# Antibody mutations against acylphosphatase

The target, acylphosphatase: MRPSAFPSWSPPARSRTPSLASPERRRLKAEIFGDVQGVGFRYFAQSHARRLGLEGYVRNRYDGAVEVEAEGSADALEGFLDLLRQGPRAARIQDVAVAWLPARGDLGPFGVRG

The starting antibody Fv (chains H: and L:, each numbered sequentially; unprefixed residues are the target's): VH: EVKLLESGPGLVQPSQTLSLTCTVSGFSLTTYAVSWVRQPPGKGLEWIAAILSNGKTKYNSALKSRLSINRDTSKSQVFLKMNSLQTEDTAIYFCTRPGTVENPDYWGPGTMVTVSS VL: DIQMTQSPPSLSASLGDKVTITCQASQDISNDVAWYQQKPGKAPRQLIRYADLLVLGTPSRFSGSGSGRDFSFSISNVASEDIASYYCLQYEDPYTFGAGTKLEIK

Folding the sequences together gives this model.
């Protein structure tokens, strides 16, 4: 028997200005650490995110990490996260930190931001 | 468990060179950057240098001509060298590792450096 | 050279107050702002990153907002344990702390 855990099954009062975010859309923030810059990571991420229909960005951080933020369906994001944990062949990924966030609809087409 | 610990000379004289060591444990220097941040008594925080996971170095532009940061990854140590010390370099010196979306940042307790003749 | 202009330099508040601290960047830094708390004699502690994302262990009465150049940090329901100095940090390129805000409880 699975416990009942769906607090969102009954919608509350309607919003007069509907949220731009879809309830089925999710947002992923990922931080990738290791030998991950200068190894084609941003191209790898952009290519896969676009194929999966995700909005967002990838960028290099000053501290040597690669930062990714993406929005889309939960399934596409889970698949994308698996690819980020794999990375391109030249990368040596030593840690991936992940936050799952509410969608905001503010990311635009997936691109490289630096 | 992530830890950082600074060690240094305590008291130095003007014009001498400061050498500080940050010994880390619980993470690899090839995974995360480490920064040095200082705080003069009664004053604010000042970032001074970092060494990235790939060994690339970054420096506060105002101090860059006097600074050198290096590491020994096999000993889990990061080294800061600052030349031509003056009394204005008196501060607590911290080493720090940035956190992630899953973990808080980590700071050593700091080591006091007093530059006095 | 990215400057972070933090204000006010000090605040005096009563328990239960809401207080707000601001930082202004000299250029667009997206959301690359963190907020730090430093209690007397202790190392700083990051409370917020990415302008509005609470770091693990940060009480929910702390909040942040802003993007671009203008950023705010607020404490609702100020408690005695909130006596500290607070600093913004830009980490777009490379690092710059604001000058700090000292919070005292009356």
């Amino acid at each position: 028997m699975r416990p009942s855990a769906f607090p969102s099954w009954s919608p509350p009062a309607r919003s007069r200005t509907p949220s731009l975010a879809s309830p089925e859309r999710r947002r992923l923030k990922a931080e990738i650490f290791g030998d991950v810059q200068g190894v084609g990571f941003r191209y790898f991420a952009q290519s896969h995110a676009r194929r999966l229909g995700l909005e967002g960005y990838v960028r290099n951080r000053y501290d040597g990490a690669v930062e990714v933020e993406a929005e889309g369906s939960a399934d596409a994001l889970e698949g994308f996260l698996d690819l980020l944990r794999q990375g391109p062949r030249a990368a040596r990924i030593q840690d991936v930190a992940v936050a799952w966030l509410p969608a905001r609809g503010d990311l635009g087409p997936f691109g490289v931001r630096g | 468990e992530v830890k950082l610990l600074e060690s240094g000379p305590g008291l130095v004289q003007p014009s001498q060179t400061l050498s500080l060591t940050c010994t880390v444990s619980g993470f690899s220097l090839t995974t995360y950057a480490v920064s040095w941040v200082r705080q003069p008594p009664g004053k604010g925080l000042e970032w001074i240098a970092a060494i990235l996971s790939n060994g690339k170095t970054k420096y506060n532009s105002a101090l860059k001509s006097r600074l050198s940061i290096n590491r020994d990854t096999s000993k889990s140590q990061v080294f800061l060298k600052m030349n031509s010390l003056q009394t204005e370099d008196t501060a607590i010196y911290f080493c720090t590792r940035p956190g992630t979306v899953e973990n808080p940042d980590y700071w050593g307790p700091g080591t006091m450096v007093t530059v006095s003749s | 050279d990215i400057q972070m202009t933090q204000s006010p330099p000090s605040l005096s508040a009563s328990l239960g107050d809401k207080v707000t601290i601001t930082c202004q960047a000299s250029q667009d830094i997206s959301n690359d702002v963190a907020w730090y708390q430093q209690k007397p004699g202790k190392a700083p502690r990051q409370l917020i990153r990415y302008a509005d994302l609470l770091v693990l262990g940060t009480p929910s009465r702390f909040s942040g907002s802003g993007s671009g150049r203008d950023f705010s940090f607020s404490i609702s329901n100020v408690a005695s344990e909130d006596i500290a100095s607070y600093y913004c940090l830009q980490y777009e390129d490379p690092y710059t702390f604001g000058a700090g805000t000292k919070l005292e409880i009356k």

All structures and outcomes here come from computation, not from experiment.

## Trial 1: Serine in place of H:Thr30, valine in place of H:Thr31

Problem: In CDR-H1, H:Thr30 grazes Gly34 and Gln94, while H:Thr31 packs against Phe33 and hydrogen-bonds to Gln94. What do serine and valine, respectively, change?

Solution: Predicted affinity holds steady, so the starting design remains the template, the running best. Serine brushes Gln94. Valine packs against it, but lacks a hydroxyl for the bond and loses Phe33.

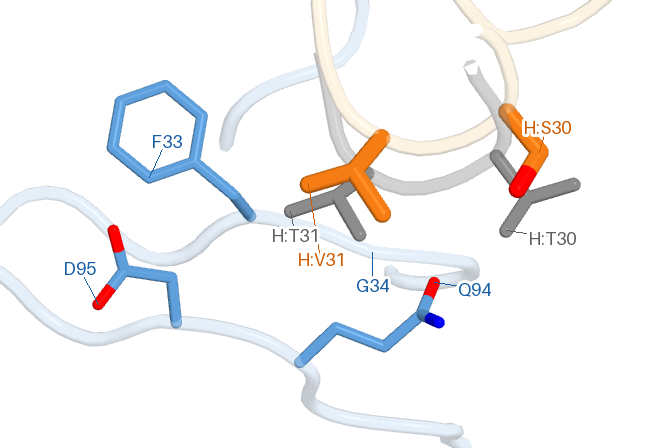
Serine and valine (orange) in place of H:Thr30 and H:Thr31 (gray), near the target's Phe33 and Gln94 (blue). Each close-up shows one of several predicted models, with close polar atoms joined by dashes; the text follows the consensus of the predictions, so the two can differ.

## Trial 2: Glutamine in place of H:Ser53

Problem: H:Ser53 in CDR-H2 only skims Gly34, Asp63 and Gly64. How does glutamine compare?

Solution: It outperforms in silico and enters the template. The longer side chain packs on Gly64 and hydrogen-bonds to the backbone of both glycines, probably outweighing a lost bond between L:Tyr95 and Tyr62.

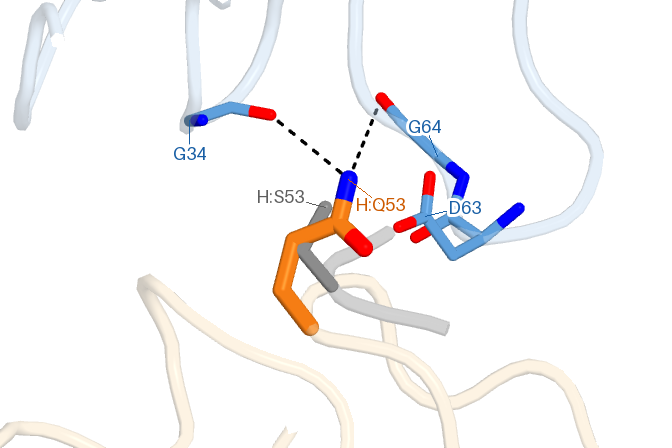
Glutamine in place of H:Ser53, near Gly34, Asp63 and Gly64.

## Trial 3: Methionine in place of H:Leu52

Problem: H:Leu52 in CDR-H2 rests against Asp63. Does flexible methionine make a difference?

Solution: Predicted affinity is essentially unchanged, and leucine stays. Methionine, similarly hydrophobic, makes the same contact.

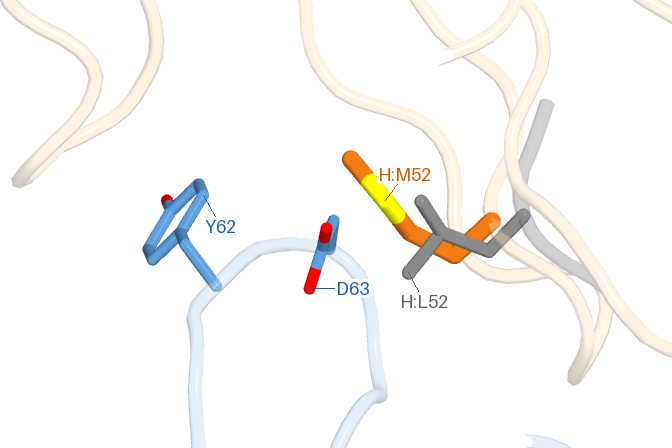
Methionine in place of H:Leu52, near Tyr62 and Asp63.

## Trial 4: Phenylalanine in place of L:Tyr50

Problem: L:Tyr50 in CDR-L2 packs on Lys29, Glu31 and Glu67, and hydrogen-bonds to Glu31, Arg61 and Glu67. What happens with phenylalanine?

Solution: Predicted affinity decreases sharply, and the template keeps tyrosine. The ring still packs, but its hydrogen bonds vanish. Covering charged groups without a hydroxyl to satisfy them is probably costly, despite a new salt bridge from L:Asp52 to Lys29.

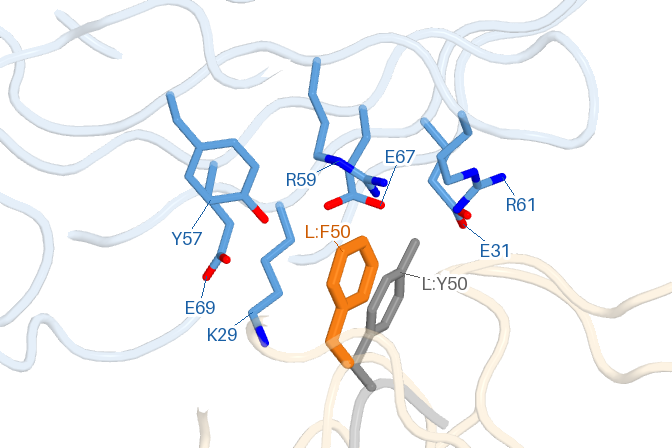
Phenylalanine in place of L:Tyr50, near Lys29, Glu31, Arg61 and Glu67.

## Trial 5: Valine in place of L:Tyr50

Problem: How does small, branched valine fare in this tyrosine's position among Lys29, Glu31, Arg61 and Glu67?

Solution: It underperforms in silico and is dropped. Only packing on Lys29 survives, apparently because valine is short and cannot hydrogen-bond through its side chain.

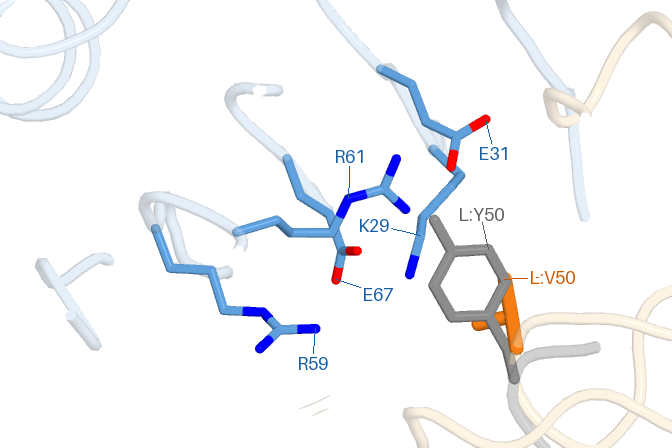
Valine in place of L:Tyr50, near Lys29, Glu31, Arg61 and Glu67.

## Trial 6: Glutamine in place of H:Thr31

Problem: In the current template, H:Thr31 packs against Gln94. What follows from the longer glutamine?

Solution: The mutation is expected to hurt, so threonine remains. Glutamine also packs on Gln94, leaving the decline unexplained by contacts.

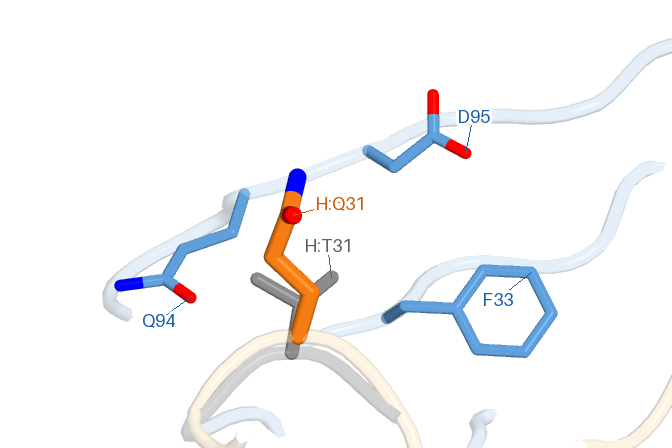
Glutamine in place of H:Thr31, near Phe33, Gln94 and Asp95.

## Trial 7: Arginine in place of L:Tyr50

Problem: The partners of L:Tyr50 include acidic Glu31 and Glu67 and basic Lys29 and Arg61. How is a positive arginine received?

Solution: Predicted affinity decreases, and tyrosine is retained. Arginine forms salt bridges with Glu67 and Glu69 and a hydrogen bond to Tyr57, but sits near Lys29, Arg59 and Arg61. Repulsion and the loss of tyrosine's bonds plausibly outweigh the gains.

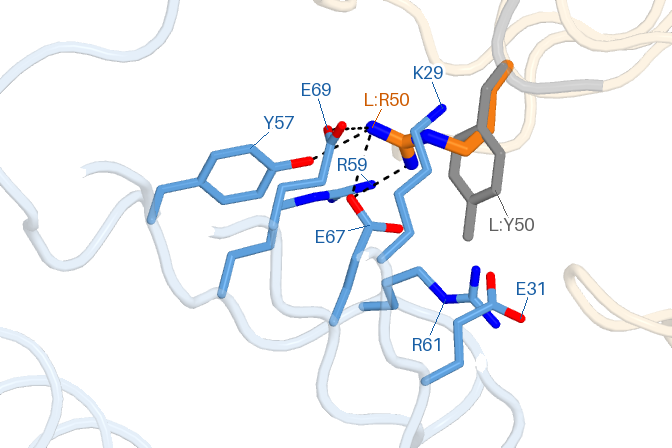
Arginine in place of L:Tyr50, near Lys29, Tyr57, Arg59, Arg61, Glu67 and Glu69.

## Trial 8: Alanine in place of H:Thr30

Problem: In this template's model, H:Thr30 hydrogen-bonds to Gln94. What does alanine do?

Solution: The two designs tie in silico, and the template stands. Alanine merely brushes Gly34 and Gln94, suggesting the bond contributes little.

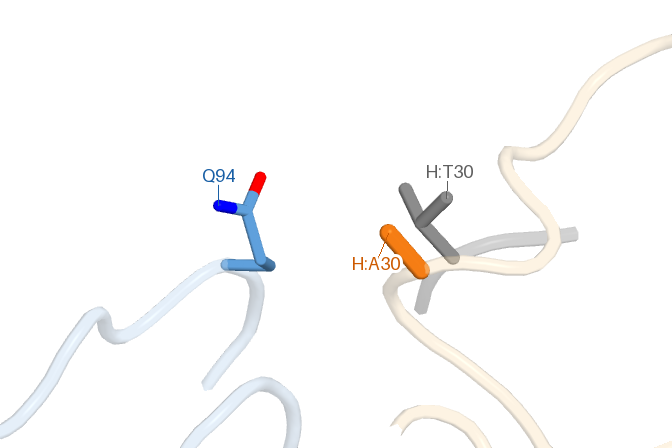
Alanine in place of H:Thr30, near Gln94.

## Trial 9: Leucine in place of L:Tyr50

Problem: L:Tyr50 offers both packing and hydrogen bonds around Glu31 and Glu67. What is the effect of leucine?

Solution: Leucine underperforms in silico and is set aside. It packs only on Lys29, and L:Glu92 loses its salt bridge to Arg59. Hydrophobic bulk seems a poor substitute for a hydroxyl-bearing ring.

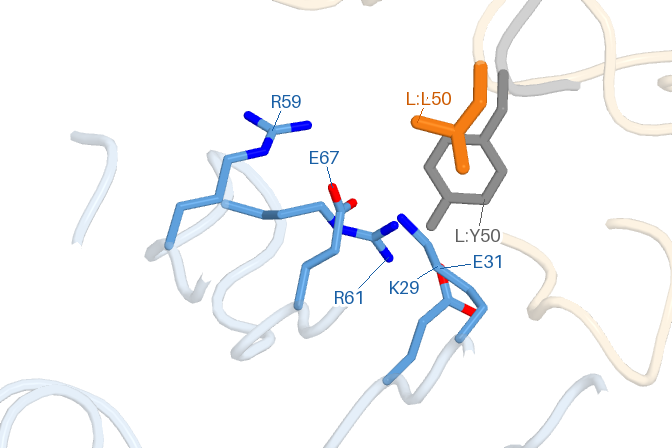
Leucine in place of L:Tyr50, near Lys29, Glu31, Arg59 and Glu67.

## Trial 10: Threonine in place of H:Gln53

Problem: H:Gln53 hydrogen-bonds to the backbone of Gly34 and Gly64. How does threonine, also polar, compare?

Solution: Predicted affinity decreases, so glutamine stays. Threonine just skims Asp63 and Gly64. Like serine, it appears too short to make those bonds.

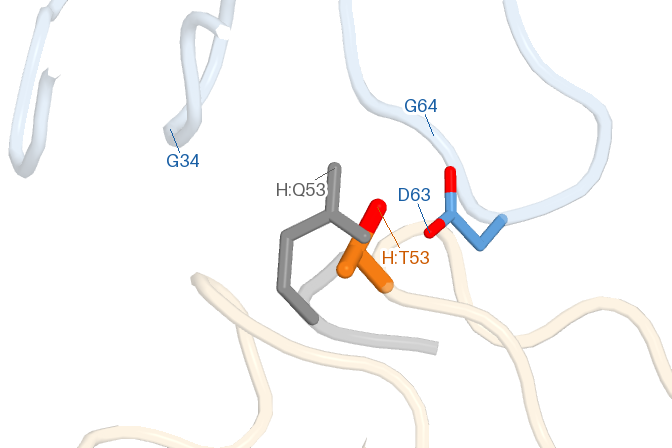
Threonine in place of H:Gln53, near Gly34, Asp63 and Gly64.

## Trial 11: Alanine in place of L:Pro94

Problem: L:Pro94 in CDR-L3 packs against Tyr62. What comes of alanine here?

Solution: Predicted affinity increases, and alanine joins the template. It hardly reaches Tyr62, so contacts do not explain the gain. Removing proline's backbone constraint may let the loop settle better.

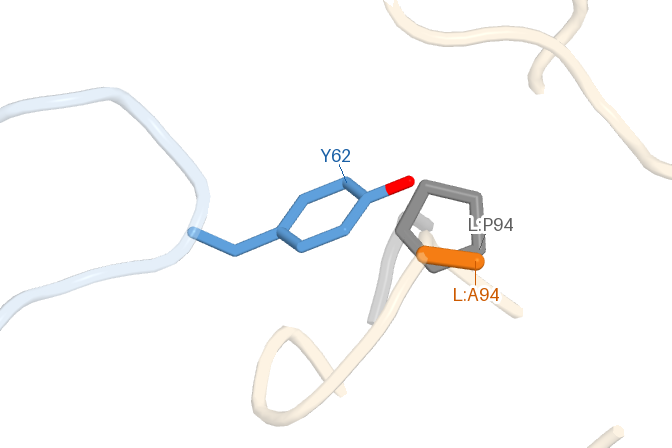
Alanine in place of L:Pro94, near Tyr62.

## Trial 12: Glycine in place of H:Glu102

Problem: H:Glu102 in CDR-H3 packs on Ala97 and hydrogen-bonds to the Val98 backbone. What happens with glycine, which has no side chain?

Solution: The mutation is expected to be neutral and is not adopted. Glycine makes no lasting contact, while H:Val101 gains packing on Lys29. The glutamate seems dispensable.

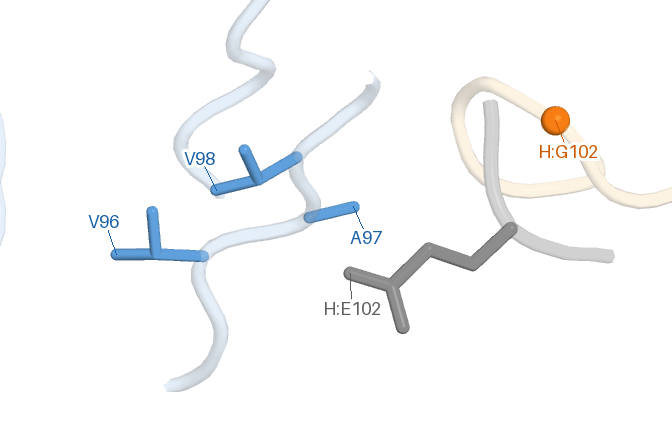
Glycine in place of H:Glu102, near Ala97 and Val98.

## Trial 13: Leucine in place of H:Glu102, glutamate in place of L:Tyr91

Problem: H:Glu102 contacts Ala97 and Val98, while L:Tyr91 in CDR-L3 grazes Tyr62. How do leucine and glutamate, respectively, fare together?

Solution: The pair is expected to help, and both enter the template. Leucine packs on Ala99, while glutamate lightly touches Arg61 and Tyr62. Elsewhere, H:Ala33 and H:Pro98 gain packing on Asp63, and L:Tyr50 loses its bond to Glu67. Leucine may suit the nonpolar strand surface and glutamate the nearby arginine, but neither can be credited alone.

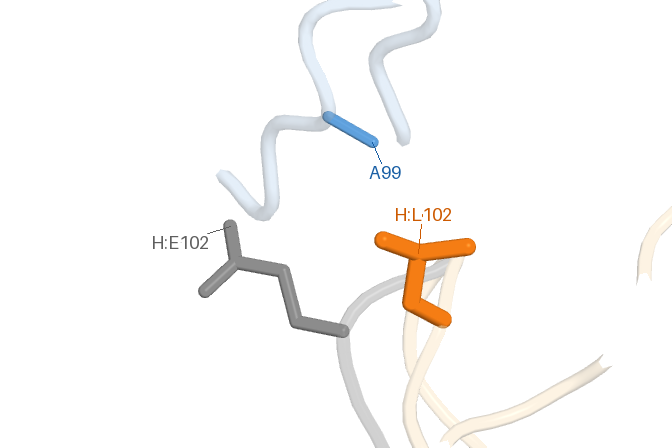
Leucine in place of H:Glu102, near Ala99, with the old binder laid onto the new pose.

## Trial 14: Isoleucine in place of H:Thr30

Problem: H:Thr30 now only brushes Gly34 and Gln94. Does the larger, nonpolar isoleucine matter?

Solution: Predicted affinity stays level, leaving the template as it is. Isoleucine packs on Gln94, but this position appears to be peripheral.

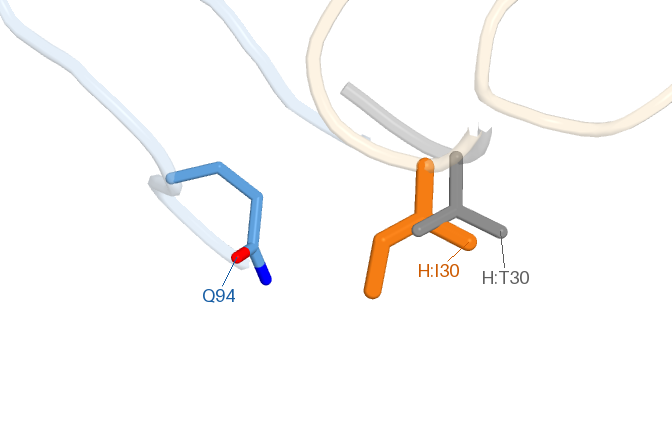
Isoleucine in place of H:Thr30, near Gln94.

## Trial 15: Tryptophan in place of H:Gly99, asparagine in place of L:Glu92

Problem: H:Gly99 in CDR-H3 skims Glu31 and Phe33, and L:Glu92 in CDR-L3 skims Tyr62. What do tryptophan and asparagine, respectively, bring?

Solution: The design underperforms badly in silico and is discarded. Tryptophan packs on Glu31 and Arg61, asparagine makes no stable contact, and L:Ser30 and L:Asn31 lose their hydrogen bonds to Arg59. Bulk may crowd the charged patch, or the lost negative charge may matter; the trial cannot separate these.

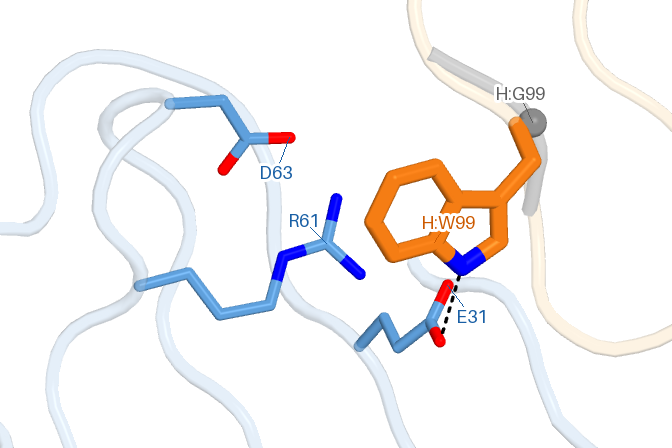
Tryptophan in place of H:Gly99, near Glu31, Arg61 and Asp63.

## Trial 16: Isoleucine in place of H:Tyr32, threonine in place of H:Ala33

Problem: In CDR-H1, H:Tyr32 packs on Phe33 and Asp95 and hydrogen-bonds to the latter, while H:Ala33 rests on Asp63. What results from isoleucine and threonine, respectively?

Solution: Together they are expected to hurt, and neither is kept. Isoleucine loses hold of the target, threonine only grazes Asp63, and H:Gln53 lets go of Gly64. Either mutation could be responsible.

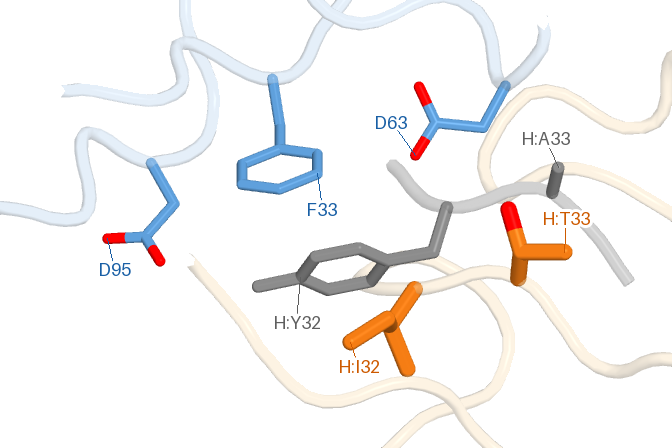
Isoleucine and threonine in place of H:Tyr32 and H:Ala33, near Phe33, Asp63 and Asp95.

## Trial 17: Serine in place of H:Thr30, glutamate in place of L:Asp32

Problem: H:Thr30 brushes Gly34 and Gln94, while L:Asp32 in CDR-L1 forms a salt bridge with Arg59, close to like-charged Glu67. How do serine and glutamate, respectively, compare?

Solution: Predicted affinity is about the same, so the template stands. Serine grazes Gln94, and glutamate keeps the salt bridge, still near Glu67. Arg59 gains L:Glu92 as a partner but loses L:Ser30 and L:Asn31, perhaps an even trade.

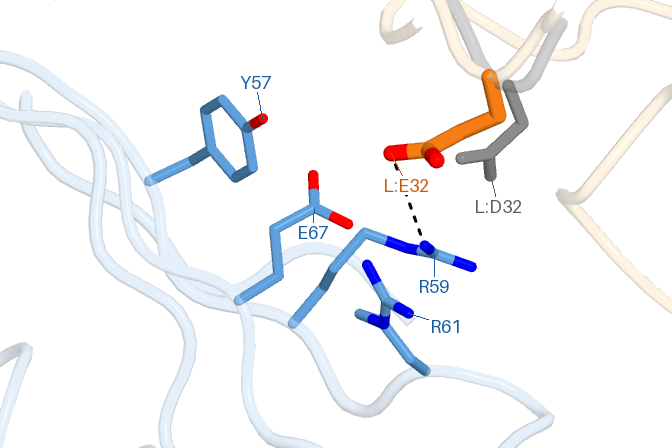
Glutamate in place of L:Asp32, near Arg59, Arg61 and Glu67.

## What the target asks of a binder

The best design, from trial 13, far outperforms the start in silico and has a confidently predicted interface. It carries H:Gln53, H:Leu102, L:Glu91 and L:Ala94.

Its sequence: VH: EVKLLESGPGLVQPSQTLSLTCTVSGFSLTTYAVSWVRQPPGKGLEWIAAILQNGKTKYNSALKSRLSINRDTSKSQVFLKMNSLQTEDTAIYFCTRPGTVLNPDYWGPGTMVTVSS VL: DIQMTQSPPSLSASLGDKVTITCQASQDISNDVAWYQQKPGKAPRQLIRYADLLVLGTPSRFSGSGSGRDFSFSISNVASEDIASYYCLQEEDAYTFGAGTKLEIK

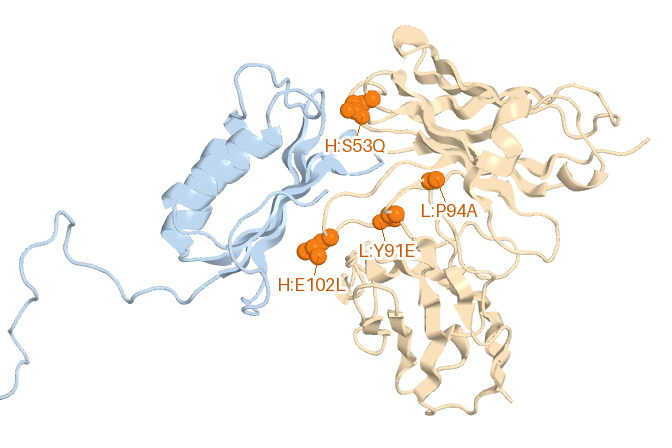
The final complex, target pale blue and binder pale orange, with side chains that differ from the start as orange spheres.

The predictions favor tyrosine at L:50, bonding to Glu31 and Arg61, and a long polar side chain at H:53 that reaches the Gly34 and Gly64 backbone. They also favor alanine over proline at L:94, and H:Leu102 paired with L:Glu91.

The modelled interface further rests on H:Tyr32 against Phe33 and Asp95, H:Val101 against the strands bearing Glu31 and Ala97, and acidic side chains at L:32 and L:52 facing Arg59 and Arg104. H:30 tolerates varied side chains, and H:52 accepts leucine or methionine.

The predictions argue against nonpolar residues or arginine at L:50, short side chains at H:53 and glutamine at H:31. They also disfavor H:Trp99 combined with L:Asn92, and H:Ile32 combined with H:Thr33.